# Editing a minibinder against a xylose isomerase-like TIM barrel protein

The target is a xylose isomerase-like TIM barrel domain-containing protein from Actinomycetes.

Target sequence: MVVRVCGIGDEGADSLVGQVRLHERLGLRGIELRAVDGRRVHELDAAGLDRVVAAVGGAGLVVPVLDTPLGDWSTTIGRDLADDERVLRASAGAAARLGCTRLRIMSYPNDGRPEPDWRRAVVERVRALARIAEDLGVTLLHENCVGWAGAGAERTLALLDEVGSPALRLLFDTGNGLAHGYPALPFLREVIPYVDHVHVKDGRRVGGTAVFGTPGSGEVRLGECVGLLLDAGYRGWFSLEPHVALIPHLDVADDPERRARAYADCVHAFRTLVGAVPAVTG

Starting binder sequence: MFLLDDIEELLKIEDREELEKKFKEIIKRHNMSPIELSMILSSPESPKISVEKMEEIVSIVDEILEK

Every structure and binding effect described here comes from computation rather than experiment.

## Round 1: F to D at position 2, S to A at position 46

Is the binder with these edits predicted to bind more weakly or more strongly than the starting reference?

Result: More strongly, so it becomes the reference. Neither residue at binder position 2 touches the target steadily, and loop residue A46 rests against target W73 as serine did. A methyl group may suit that ring better than a hydroxyl, though neither edit is isolated.

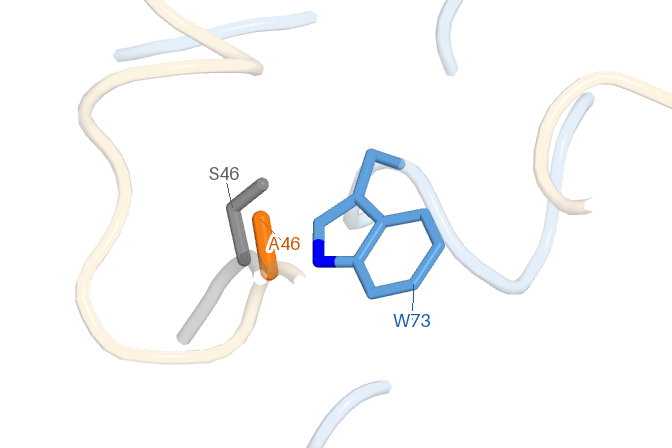
S to A at position 46 beside target W73, with the old side chain gray, the new one orange and target residues blue. Dashes in these pictures mark polar contacts in a single prediction; the text goes by what most predictions agree on, which may be fewer bonds.

## Round 2: R to F at position 29, S to T at position 38

What is the predicted consequence for binding?

Result: Greatly reduced binding. The binder shifts. In its second helix, F29 settles against target D111 and G112, which arginine only grazed, but third-helix T38 loses serine's hydrogen bond to target T209. Either change could be responsible.

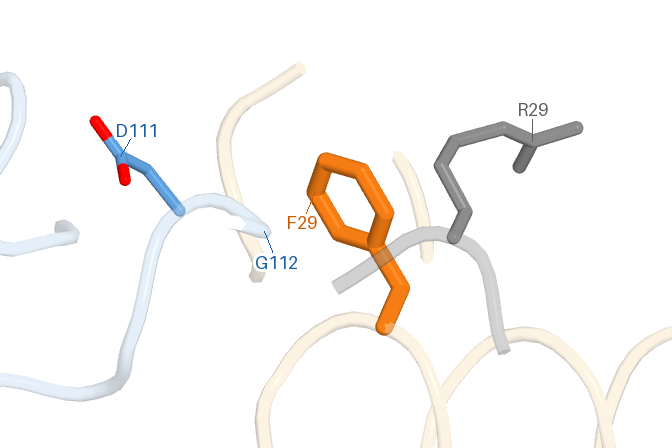
R to F at position 29, with target D111 and G112.

## Round 3: M to P at position 32, P to S at position 44

Do these edits make the modelled binder stickier?

Result: No, far less sticky, with no reliable placement on the target. In the reference's loops, M32 brushes target P109 and N110, while P44 lies against target R34 and H243. Adding one proline and removing another may upset the loop shapes.

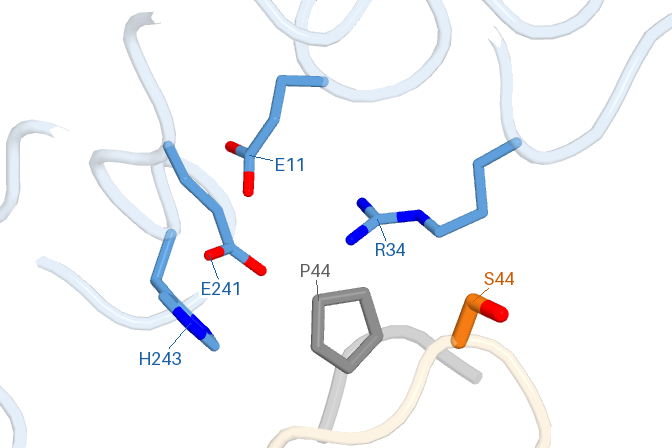
P to S at position 44, with the variant laid onto the earlier pose beside target E11, R34, E241 and H243.

## Round 4: E to Y at position 45, M to Y at position 54

Does this pair improve or worsen predicted binding?

Result: It worsens it greatly. Binder loop residue 45 gives up its salt bridge to target R104, instead touching target R34 and W73 and hydrogen-bonding to target D10. Fourth-helix Y54 reaches target T209 and L250, where methionine only skimmed L246. The pose shifts, and these new contacts do not explain the loss.

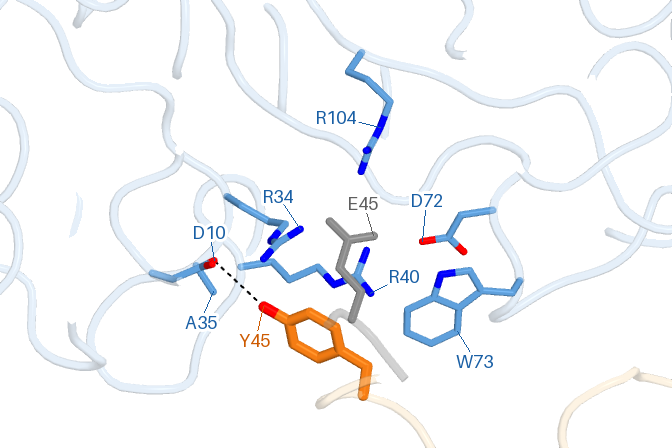
E to Y at position 45, with target D10, R34, A35, R40, D72, W73 and R104.

## Round 5: E to P at position 36, S to K at position 50

Are these edits expected to strengthen binding?

Result: No, they probably weaken it sharply, and no dependable pose emerges. In the reference, E36 lightly touches target W118, V146 and G147, and S50 grazes target L246. Proline lacks a backbone amide hydrogen and may distort the binder's third helix, although the lysine could contribute.

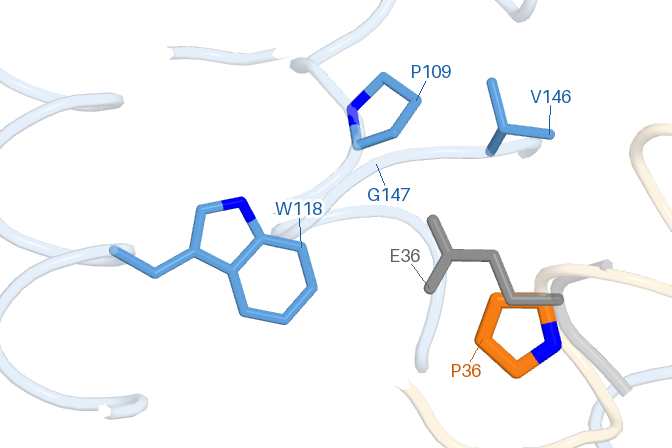
E to P at position 36, with target P109, W118, V146 and G147.

## Round 6: E to N at position 45, M to F at position 54

Does this variant represent a predicted improvement?

Result: No, a regression. Binder N45 lies against target W73, escaping the acidic D67 and D72 but forfeiting the salt bridge to R104. Binder F54 meets target P248. As the pose shifts, first-helix L3 and L4 leave target T76 and W73, so the cost may be spread widely.

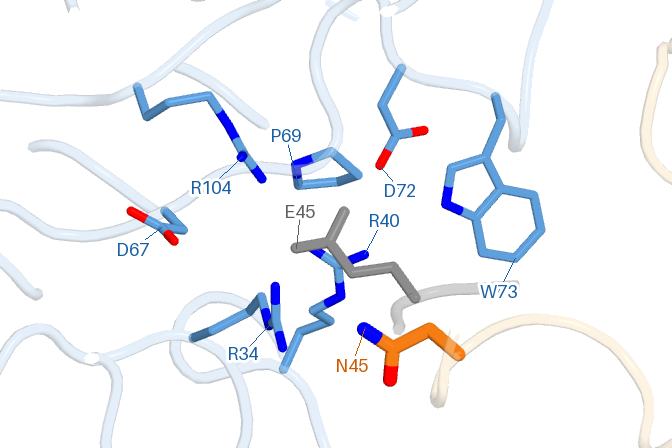
E to N at position 45, with target R34, R40, D67, P69, D72, W73 and R104.

## Round 7: I to L at position 35, D to K at position 62

Weaker or stronger: how is this binder predicted to fare?

Result: Much weaker, without a trustworthy pose. The reference sets third-helix I35 against target A179 and fourth-helix D62 against target G207. Leucine's different branching may fit poorly, or the reversed charge may be unwelcome near target R205.

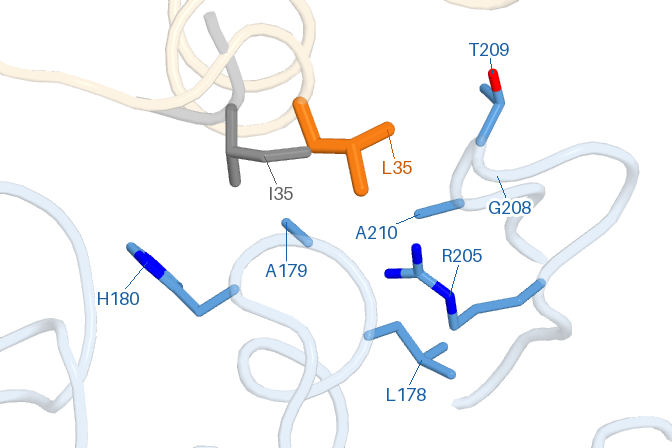
I to L at position 35, with target L178, A179, H180, R205, G208, T209 and A210.

## Round 8: N to G at position 31, S to D at position 43, M to F at position 54

How do these edits affect computed binding?

Result: They enhance it, and all three enter the reference. Binder loop residue 31 loses its hydrogen bonds to target N110 and R113, but the pose shifts and neighboring H30 bonds to the N110 backbone. Binder D43 presses against target W73, which serine barely reached, and F54 meets target I247. Glycine's flexibility may ease this rearrangement. F54 also appears in the round 6 regression, so it guarantees no gain.

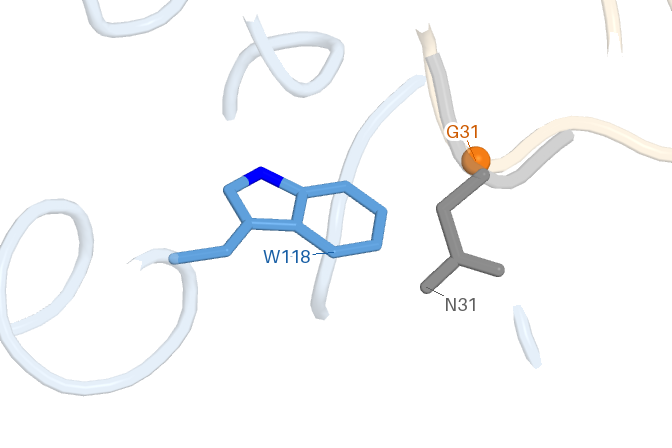
N to G at position 31 near target W118, with the old binder laid onto the new pose.

## Round 9: L to E at position 4, S to N at position 42, L to I at position 65

Is this binder predicted to be stickier?

Result: No, much less sticky. Binder E4 puts a charge against target W73 in place of a hydrophobic side chain, while I65 still only grazes the region around target G207. Third-helix residue 42 moves from target I247 to P248. Binder I49 and F54 also lose I247, and D43 loses W73, suggesting a looser fit on both patches.

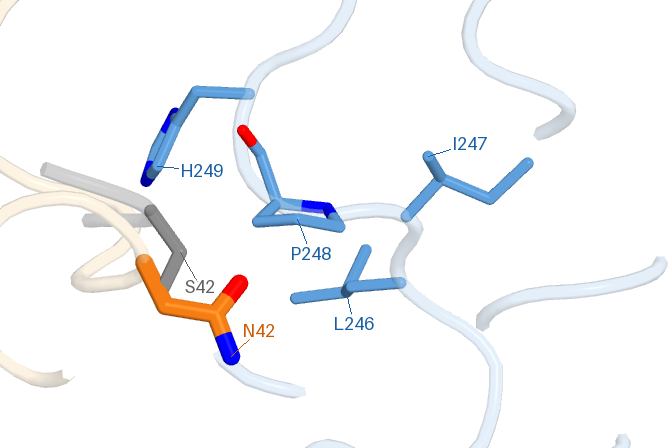
S to N at position 42, with target L246, I247, P248 and H249.

## Round 10: G to N at position 31, A to S at position 46

Does restoring these starting residues improve or worsen modelled binding?

Result: It worsens it greatly. Binder N31 gains a hydrogen bond to target N110 and closer contact with W118, and S46 stays against target W73. Elsewhere, binder E36 leaves target V146, and S42 and I49 leave target I247. The result supports keeping G31 and A46 without separating their contributions.

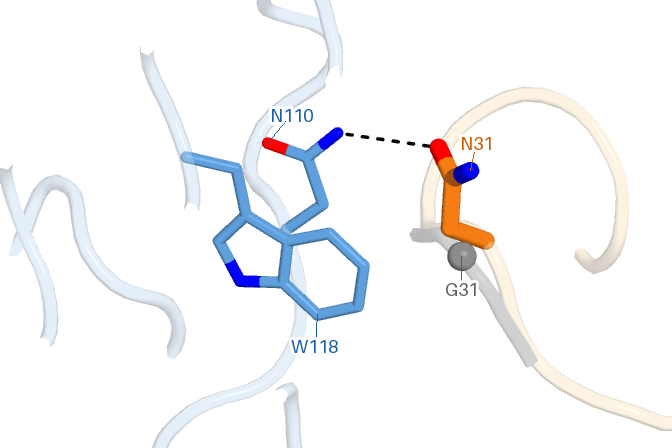
G to N at position 31, with target N110 and W118.

## Round 11: L to F at position 3, E to N at position 36, S to R at position 42

Are these edits likely to strengthen predicted binding?

Result: No, they probably weaken it. Binder F3 keeps leucine's contact with target W73, while N36 moves from target V146 to A179 and H180. Binder R42 hydrogen-bonds to the backbone of target A210 and L246, but positions 42, 49 and 54 all lose target I247. The new bonds may not repay that lost packing.

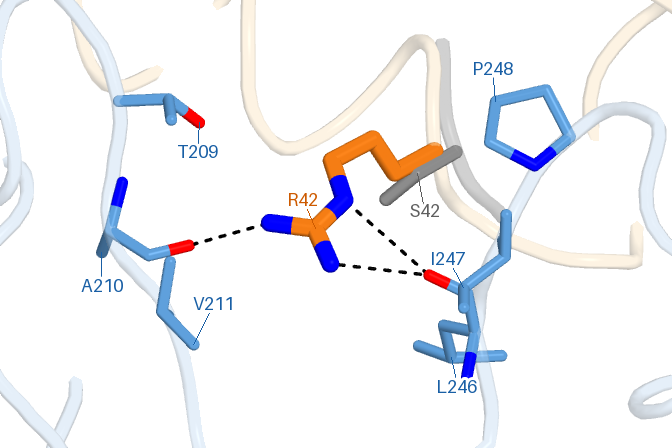
S to R at position 42, with target T209, A210, V211, L246, I247 and P248.

## Round 12: E to F at position 45, V to A at position 61

Is this variant a computed improvement?

Result: Yes, and it becomes the reference. Binder F45 trades a salt bridge with target R40 for packing against target A35 and W73. Fourth-helix A61 stays on target G208, and its smaller size may let the binder approach more closely, as I35 gains target G208 and L65 gains target R205. Neither edit is isolated, and round 4's tyrosine, in a different background, cautions against crediting just any aromatic ring.

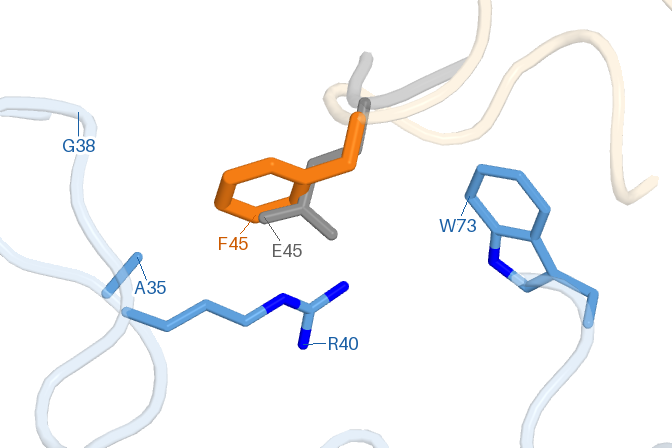
E to F at position 45, with target A35, G38, R40 and W73.

## Round 13: L to E at position 3, I to L at position 40, D to L at position 62

Is predicted binding weaker or stronger?

Result: Far weaker, and the binder finds no convincing pose. In the reference, L3 and I40 both touch target W73, along with target P109 and V146 respectively. Adding charge and changing shape may disturb this hydrophobic cluster. Binder D62, against target G207, is also replaced, as in round 7.

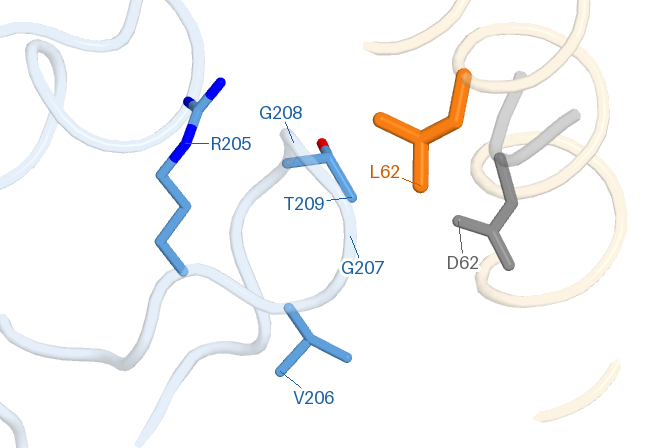
D to L at position 62, with target R205, V206, G207, G208 and T209.

## Round 14: I to V at position 35, S to T at position 38

What is the expected effect on binding?

Result: Essentially unaltered binding, so the reference stays. Binder V35 retains target A179, R205 and T209 but loses G208. Binder T38 keeps serine's hydrogen bond to the target G208 backbone and adds one to T209. Threonine is tolerated here, so round 2's loss may reflect F29 or the earlier pose.

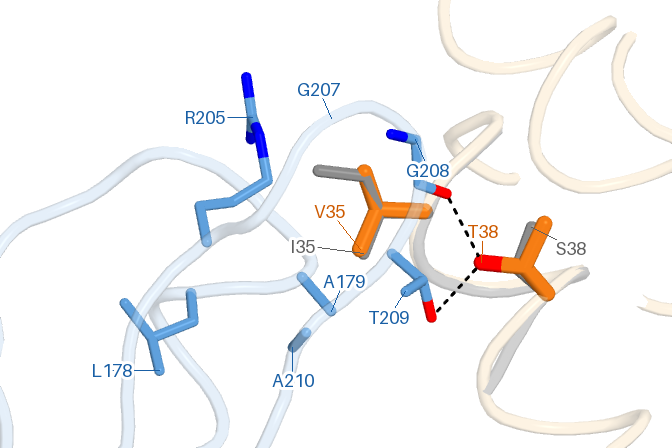
I to V at position 35 and S to T at position 38, with target L178, A179, R205, G207, G208, T209 and A210.

## Round 15: I to D at position 35, P to L at position 44, V to Q at position 58

Do these edits make the binder stickier in the model?

Result: No, far less sticky, with no credible placement. The reference packs both I35 and fourth-helix V58 against target G208 and T209, where burying polar replacements is probably costly. Binder P44 now only brushes target L246, though it may still shape its loop.

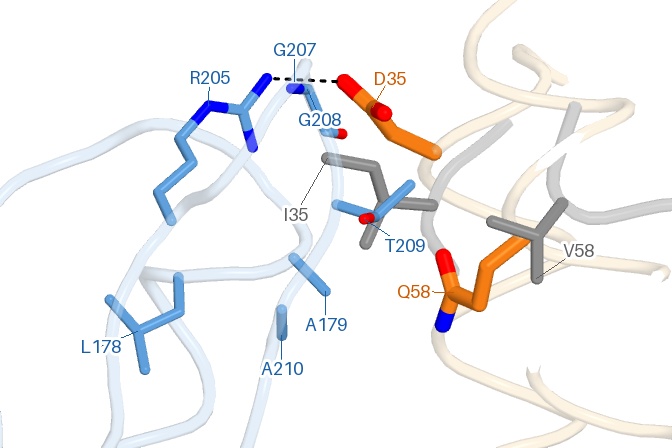
I to D at position 35 and V to Q at position 58, with target L178, A179, R205, G207, G208, T209 and A210.

## Round 16: S to E at position 38, I to R at position 40, L to F at position 65

Is binding predicted to improve or worsen?

Result: It worsens greatly, leaving the pose uncertain. In the reference, S38 hydrogen-bonds to the target G208 backbone, I40 rests on target W73 and V146, and L65 meets target R205. Long, charged residues plausibly crowd the first two sites, though the bulkier F65 may share the blame.

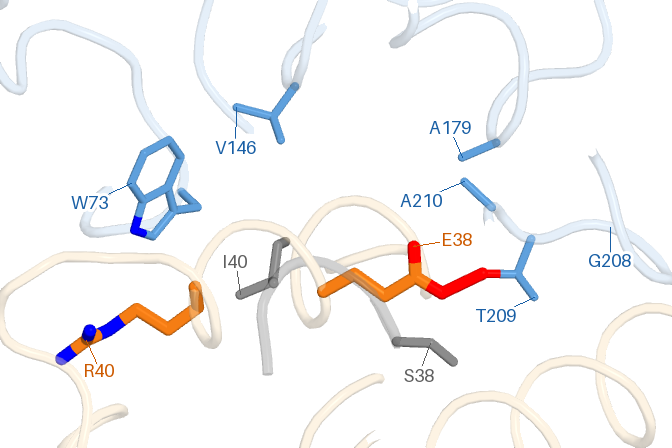
I to R at position 40 and S to E at position 38, with target W73, V146, A179, G208, T209 and A210.

## Round 17: E to K at position 17, I to V at position 35

Are these edits expected to strengthen binding?

Result: No, they are probably neutral, and the reference stays. Binder position 17, in the second helix, has no lasting target contact with either charge. Binder V35 preserves isoleucine's contacts, although L65 loses target R205. Valine again appears an adequate substitute.

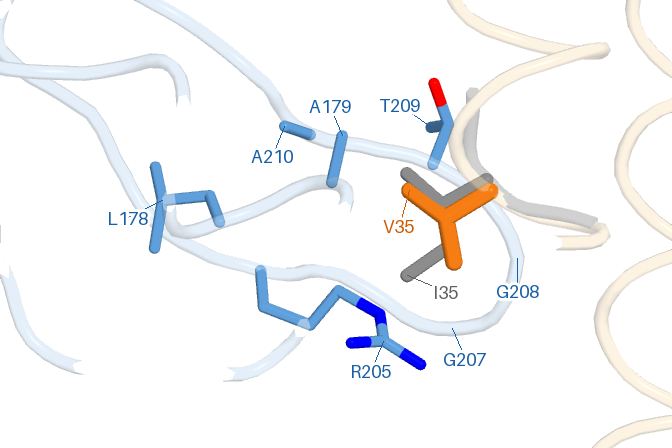
I to V at position 35, with target L178, A179, R205, G207, G208, T209 and A210.

## The final design

The round 12 design is the best overall, with a confidently modelled interface and far better predicted binding than the start. It carries forward D2, G31, D43, F45, A46, F54 and A61.

Final binder sequence: MDLLDDIEELLKIEDREELEKKFKEIIKRHGMSPIELSMILSDPFAPKISVEKFEEIVSIADEILEK

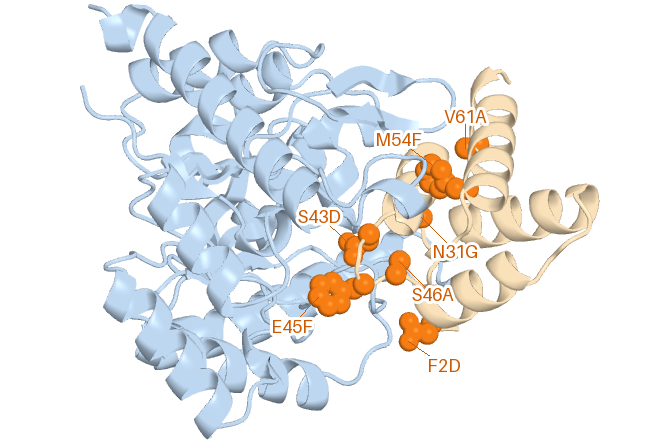
The final complex, with the target pale blue, the binder pale orange and side chains that differ from the start as orange spheres.

## What this target wants

The predictions favor a largely hydrophobic cover for target W73, supplied by binder L3, I40, F45 and A46, with D43 adding a hydrogen bond. Binder M39 packs against target A179, A210 and F212, though it is never varied.

Around target R205 to T209, they favor compact side chains: isoleucine or valine at binder position 35, serine or threonine for hydrogen bonding at 38, valine at 58 and alanine at 61, with D62 and L65 retained. The favored pose also has glycine at binder position 31, with R29 and H30 bonding to the backbone of target G112 and N110.

Because edits come in groups, the warnings are inferences. The predictions disfavor variants with charge at binder positions 3, 4, 35, 38 or 40, new prolines at 32 or 36, larger residues at 42, or replacements for P44 or D62. Extra hydrogen bonds offer little in these models when the surrounding packing is lost.